The target is an addiction module toxin from unclassified Gammaproteobacteria.

Target sequence: MWTIYEKKSLLKSIRAVPLRIRKEYEIWKRIVELEGIHGLRLIKGYHDEALKGEWKGFRSSRLSLQWRVIYKAEKEQLEVYVIDVNAHKY

Starting binder sequence: MKKKKLSTKEEKKELESIINNNKNKLVKFNRIKPFTPKSYKKLLKWLESDDDDDDDDDDDEEYQRKLRMFILFAQRAFKKLQ

Predicted starting complex, target first:
Amino acid sequence: MWTIYEKKSLLKSIRAVPLRIRKEYEIWKRIVELEGIHGLRLIKGYHDEALKGEWKGFRSSRLSLQWRVIYKAEKEQLEVYVIDVNAHKY
Amino acid sequence: MKKKKLSTKEEKKELESIINNNKNKLVKFNRIKPFTPKSYKKLLKWLESDDDDDDDDDDDEEYQRKLRMFILFAQRAFKKLQ
């Protein structure tokens, strides 16, 4: 089983996330806990991918058309560190 | 400049240092409570509830598919514990 860590600032920002997206995020977290990042690849809708540019070394999964989870995986330790849950907006 | 904001590059480097060093990670991160059969039942009930703001008509099938995959993975994991 993988261990999931959340950046502490996420505890506040998650309150602004729509309820349906919070449900999507919980599903995402439990899939990662149970199946690791491999489990995300089994589910096409996540479009899990390595980030480029300024977040190179981190990864992104889509919870919806607008919302993404930004995270880093430490595969040897079976750990995931969630950095942010954000949406495309100004 | 009266204040120096960490650039995205500097913030990322700090996060990587904390993650890789395994030192003080609980200063910046919270560990999510491990998943159990009991917490699974409560979570599933909430995930299946109609909470009034599910007016996202374009992704409901996607949500249900993810939910079915989650249920499958959870059932497999808990069978291994029995």
């Amino acid at each position: 089983m993988w261990t999931i860590y959340e950046k502490k600032s996420l505890l506040k920002s998650i309150r602004a996330v729509p309820l349906r997206i919070r449900k999507e995020y919980e599903i995402w977290k439990r899939i990662v806990e149970l199946e690791g990042i491999h489990g995300l690849r089994l589910i096409k809708g996540y479009h899990d991918e390595a980030l480029k540019g300024e977040w190179k070394g981190f990864r992104s999964s889509r919870l919806s058309l607008q919302w993404r989870v930004i995270y880093k995986a430490e595969k040897e330790q079976l750990e995931v560190y969630v950095i942010d849950v954000n949406a495309h907006k100004y | 400049m009266k204040k120096k904001k960490l650039s995205t590059k500097e913030e990322k480097k700090e996060l990587e240092s904390i993650i890789n060093n395994n030192k003080n990670k609980l200063v910046k991160f919270n560990r999510i409570k491990p998943f159990t059969p009991k917490s699974y039942k409560k979570l599933l009930k909430w995930l299946e509830s109609d909470d009034d703001d599910d007016d996202d008509d374009d992704d409901d099938e996607e949500y249900q598919r993810k939910l079915r995959m989650f249920i499958l993975f959870a059932q497999r994991a808990f069978k291994k514990l029995q």

Every structure and outcome here comes from a structural model, so the effects are plausible predictions that no measurement has confirmed.

Problem: The first trial makes the edit F73V in the binder's fourth helix. What happens to predicted binding?

Solution: It is essentially unchanged. Phenylalanine lies against the target's I31, L34, E35 and L42. The smaller valine keeps all but L42, suggesting that this largely hydrophobic patch does not require a ring. The starting binder remains the best design so far.

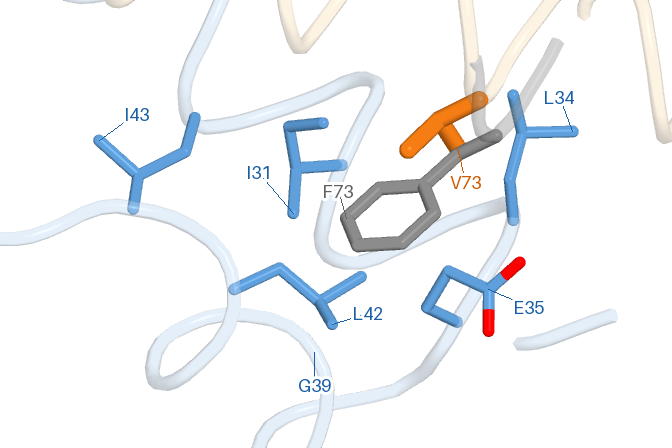
F73V beside target I31, L34, E35 and L42, with the old side chain gray, the new one orange and target residues blue. In every panel, a dashed line is a polar contact in that particular model; some don't hold up in repeat predictions, and the text doesn't count them.

Problem: How does the starting binder fare with T8V, K28R, D53V and F73W?

Solution: Computed binding holds steady. Valine at binder position 8 meets the target's E54 and W55, as threonine does. The bulky tryptophan gives up target L34 but reaches G39 and I43, so the patch seems to have room to spare. The edits are not kept.

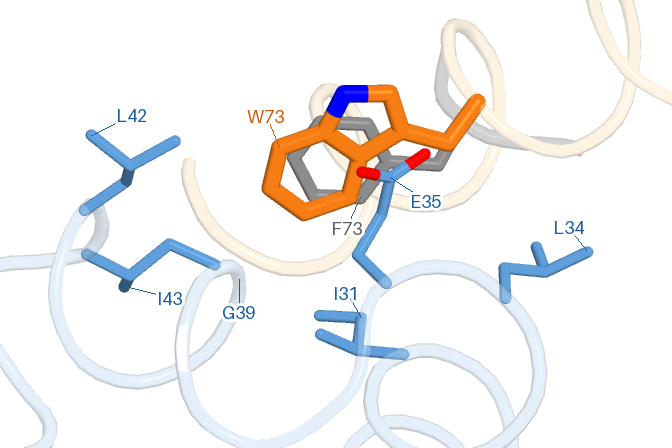
F73W with target I31, E35, G39, L42 and I43.

Problem: What do T8P, R31P, D58E and F73I do together?

Solution: The design is predicted to bind worse and is set aside. The binder sits differently, and its proline at strand position 31 loses arginine's contacts with target T3 and Y5. Binder K12, E16 and I19 also lose contacts. Proline lacks a backbone hydrogen-bond donor, so T8P may disturb the first helix, but no edit is isolated.

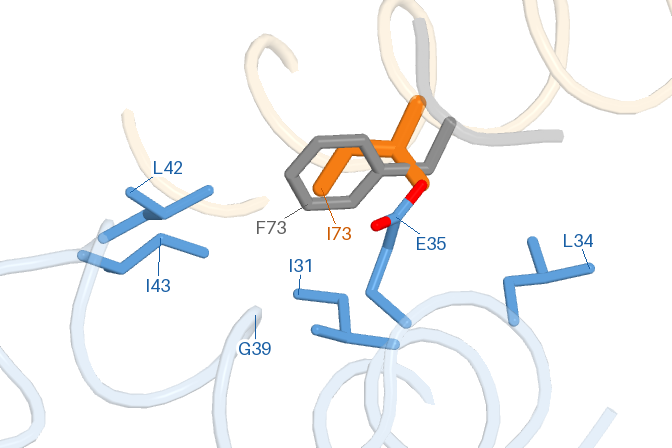
F73I with target I31, L34, E35 and L42.

Problem: Do L26F, F29Y, D53S and F73Y change predicted binding?

Solution: Hardly, although the interface rearranges. Binder F26 takes over F29's place against target Y5, E6, K7, Y81 and I83, while binder Y29 moves to hydrogen-bond with target I4, E26 and R30. Keeping an aromatic ring in the original site may explain the even result. The starting binder stays.

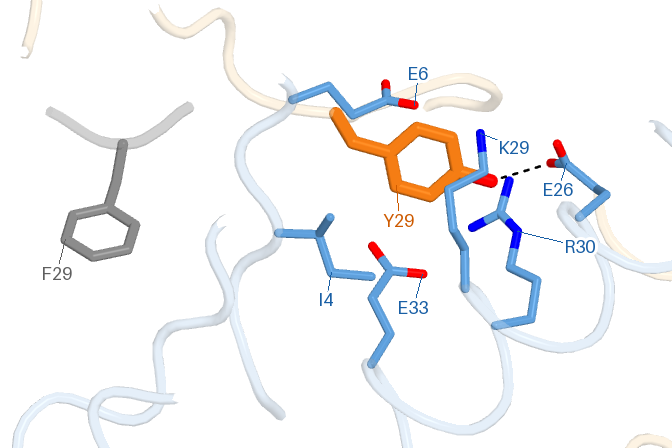
F29Y, with the old binder laid onto the new pose, among target I4, E6, E26, K29, R30 and E33.

Problem: What follows from K25W, V27E, W46D and L47I?

Solution: Predicted binding is sharply reduced, and the edits are dropped. In the binder's third helix, W46 spreads across target L19, R22, K23 and E26, whereas aspartate only grazes K23. K25W removes a salt bridge to target E79 and a hydrogen bond to Y81, and L47I loses target K23. Losing tryptophan's broad nonpolar face is a plausible cause, though the trial cannot apportion blame.

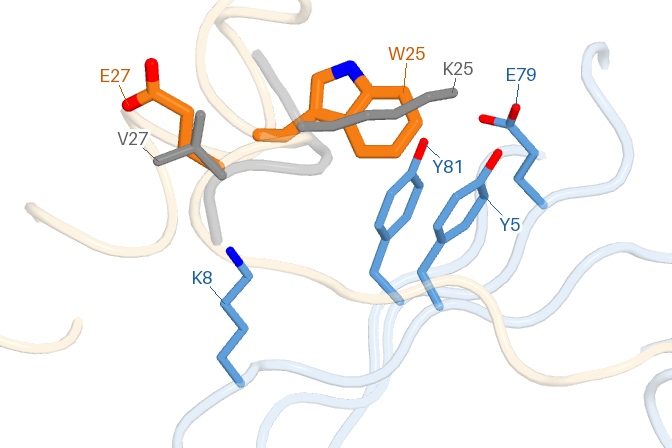
K25W and V27E with target Y5, K8, E79 and Y81.

Problem: K28D reverses a charge in the binder's second helix. How does the model respond?

Solution: Computed binding stays level. Both residues hydrogen-bond to target K8 from backbone to backbone, which probably makes the side chain's charge unimportant. Lysine is retained.

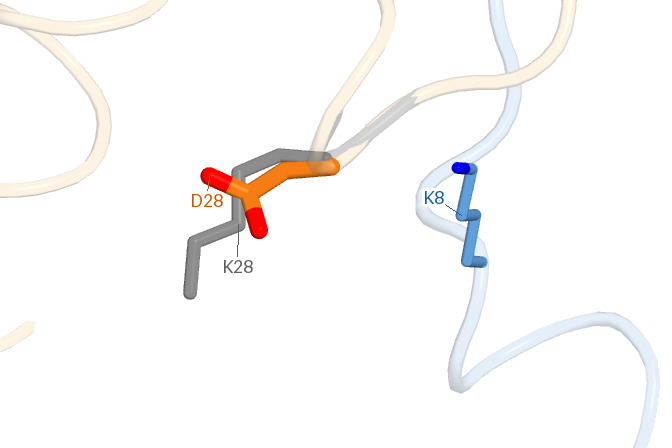
K28D beside target K8.

Problem: How do E16D, I19L, D56F and F73M compare with the best design so far?

Solution: The design is about as likely to bind, by the model, and is not adopted. Binder F56 finds new contacts with target P18, R20 and I21, and the flexible M73 fits against target I31, E35, L42 and I43. Possibly offsetting this, the shorter binder D16 nearly loses target F58, and salt bridges to target K7 and E79 disappear.

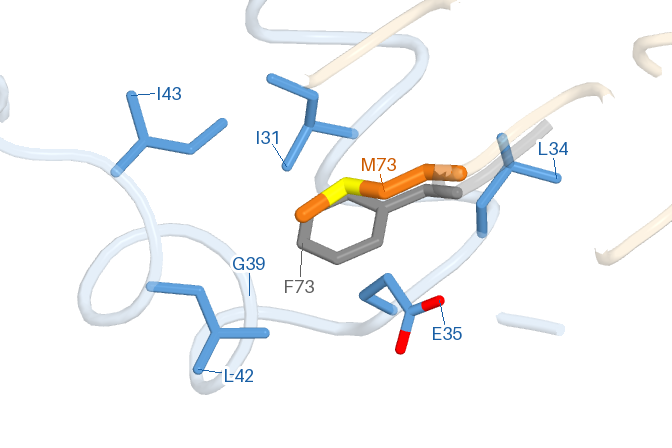
F73M with target I31, E35, L42 and I43.

Problem: What is the effect of D51N, in a binder loop?

Solution: Predicted binding is much the same. The neutral asparagine gives up aspartate's salt bridge with target K23 and rests against target L19. That bridge appears dispensable, though the edit is not kept.

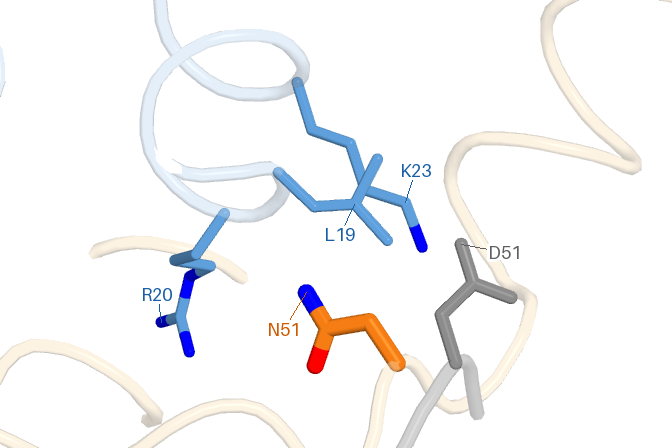
D51N near target L19, R20 and K23.

Problem: What comes of K12R, E16V, L26M and R31L?

Solution: Computed binding shows no real change. In the binder's first helix, R12 and V16 still touch target F58, and binder M26 and L31 still meet target Y5. The replacements all offer nonpolar carbon to these rings, which may be enough. The starting binder stands.

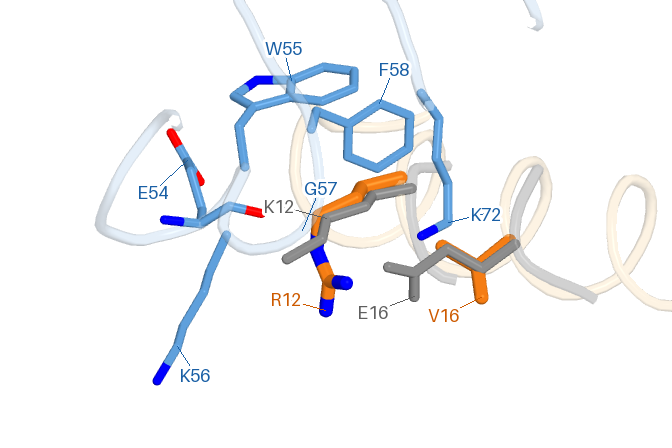
K12R and E16V with target E54, W55, K56 and F58.

Problem: How does F35L, in the loop after the binder's strand, fare?

Solution: The design is predicted to bind better. Leucine keeps phenylalanine's contact with target R30 and its backbone hydrogen bond to target E33, but loses target L34. Elsewhere, binder K66 gains target I43. These small differences do not clearly explain the gain. F35L is carried forward into the new best design so far.

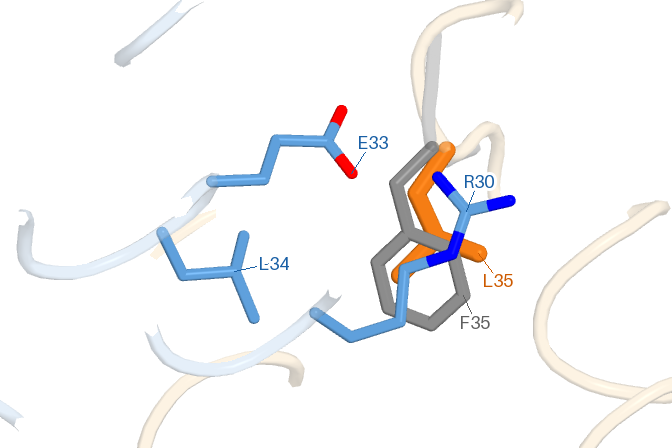
F35L with target R30, E33 and L34.

Problem: What does K66R, in the binder's fourth helix, do to that design?

Solution: It leaves predicted binding about where it is. Arginine, also long and positive, preserves the salt bridge to target E24 and the contacts with I43 and Y46. An added hydrogen bond to the backbone of target L63 brings no evident benefit, so lysine stays.

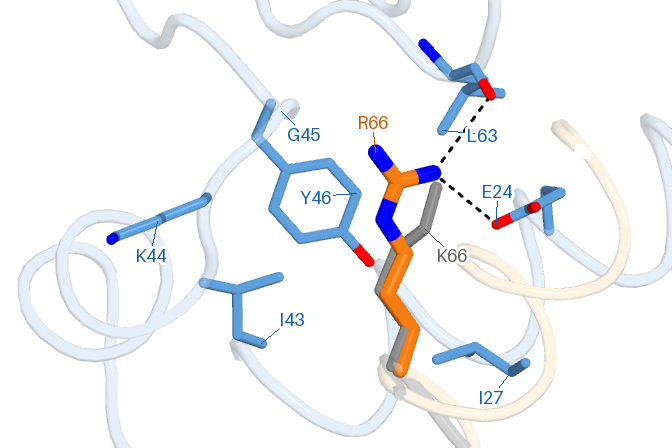
K66R with target E24, I43, Y46 and L63.

Problem: What happens when F73I is the only edit?

Solution: Computed binding is effectively unchanged. Like valine, isoleucine holds target I31, L34 and E35 while losing L42. This suggests that F73I alone does not account for the third trial's decline. Phenylalanine stays.

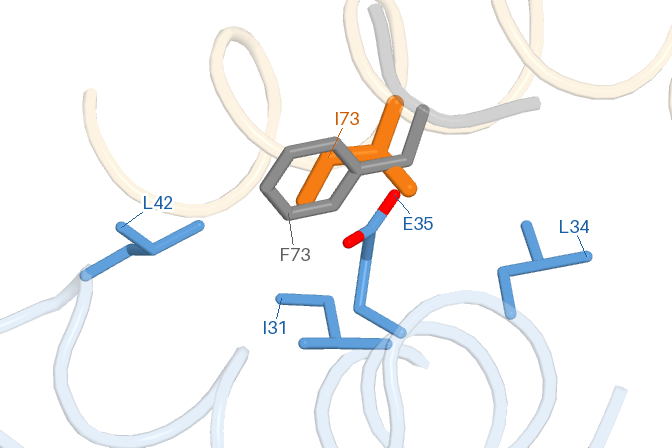
F73I beside target I31, L34, E35 and L42.

Problem: How does the best design so far respond to K12Q, K33R, L47I and D59E?

Solution: By the model, it is no more or less likely to bind. Binder Q12 loses lysine's hydrogen bonds to the target backbone at E54 and K56 but stays against W55 and F58. Binder I47 again loses target K23, so L47I alone probably does not explain the fifth trial's steep fall. None is kept.

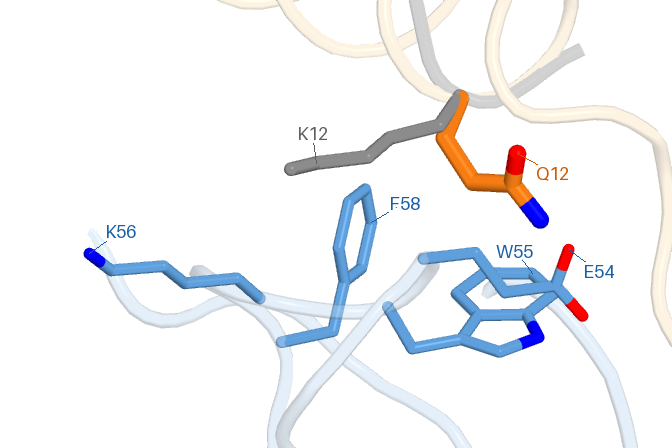
K12Q with target E54, W55, K56 and F58.

Problem: What is the result of N30S, R31P, D55Y and D60E?

Solution: Computed binding goes up. In the binder's strand, S30 keeps the backbone hydrogen bond to target E6, and P31 touches target Y5, unlike in the third trial. Binder Y55 lies against target R20, where aspartate has no lasting contact, and the longer binder E60 forms a salt bridge with R20, which D60 only brushes in the preceding best design. Engaging this arginine with both a ring and an acid may drive the gain, but no edit is isolated. All four are carried forward.

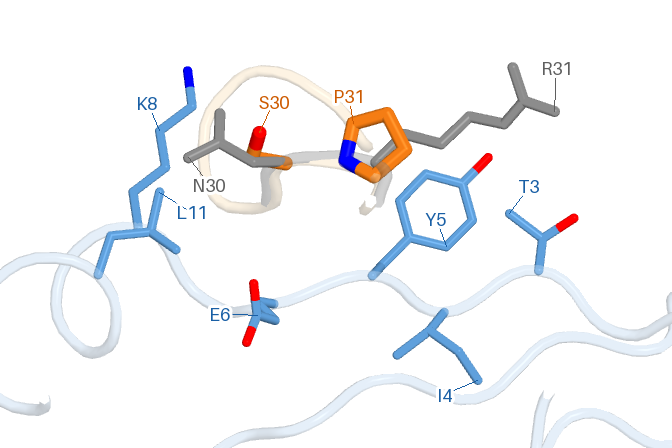
N30S and R31P with target T3, Y5, E6 and K8.

Problem: What does K66R do in this updated design?

Solution: Predicted binding again holds level. Arginine keeps the salt bridge to target E24, loses I43, and hydrogen-bonds to the target backbone at G45, R62 and L63. Either positive side chain seems adequate, and lysine remains.

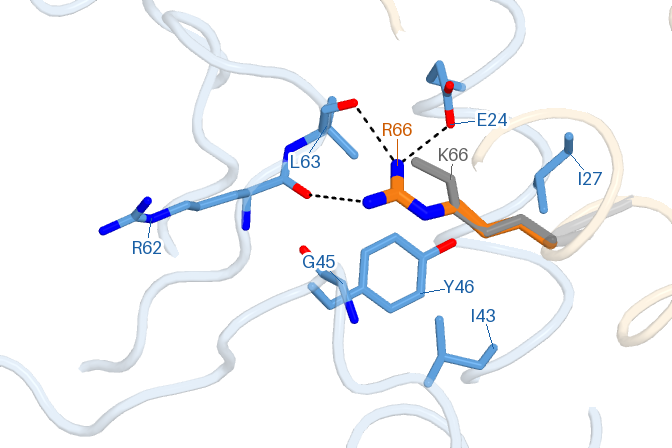
K66R with target E24, G45, Y46, R62 and L63.

Problem: How do F29M, S30I, D59Q and F73L fare?

Solution: The design is predicted to bind about equally well, despite settling into a different position. Binder M29 keeps phenylalanine's contacts except target I83, and binder I30 preserves the backbone bond to target E6. Binder L73 covers much the same patch as valine. The edits are not adopted.

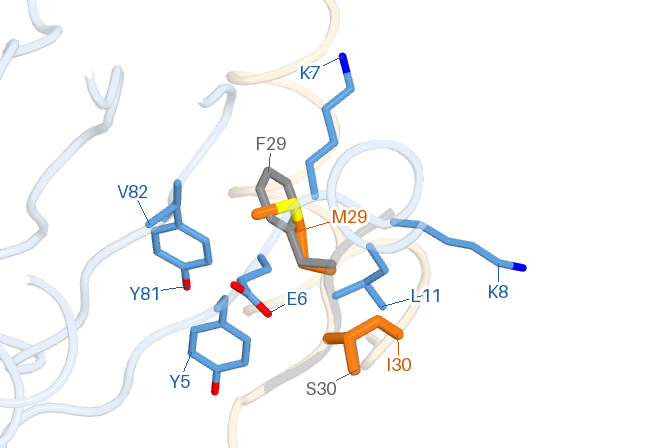
F29M and S30I with target Y5, E6, K7, K8, L11 and Y81.

The best design overall carries F35L, N30S, R31P, D55Y and D60E, and is predicted to bind better than the start, with a confidently modelled interface.

Final binder sequence: MKKKKLSTKEEKKELESIINNNKNKLVKFSPIKPLTPKSYKKLLKWLESDDDDDYDDDDEEEYQRKLRMFILFAQRAFKKLQ

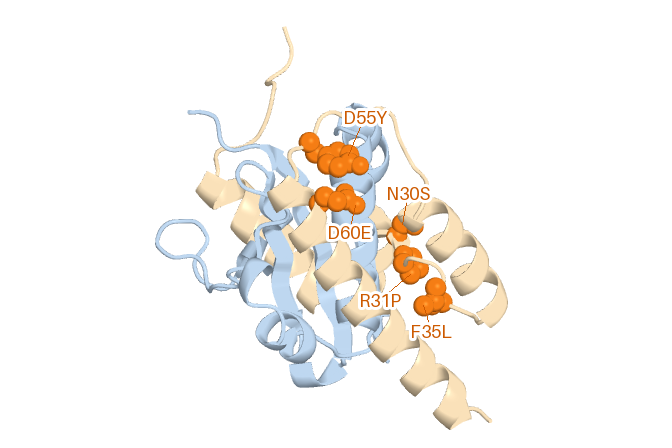
The final complex, with the target pale blue, the binder pale orange and the side chains that differ from the start as orange spheres.

The predictions favor a binder whose backbone pairs with the target's I4, E6 and K8 through positions 32, 30 and 28, with a sizable hydrophobic side chain such as F29 over target Y5 and Y81. The binder's first helix should offer nonpolar surface to target W55 and F58.

Along the target's helices, the model favors tryptophan at binder position 46 against target L19 to E26, and leucine over phenylalanine at binder position 35. Binder Y55 and E60 appear to suit target R20, though they are only tested within a group. Binder position 66 accepts lysine or arginine opposite target E24, and position 73 takes hydrophobic side chains of many sizes beside target I31.

The predictions argue most against the combination that puts a small acid at binder position 46 and removes the lysine at 25. Proline in the binder's first helix is also suspect, although neither warning rests on an isolated edit.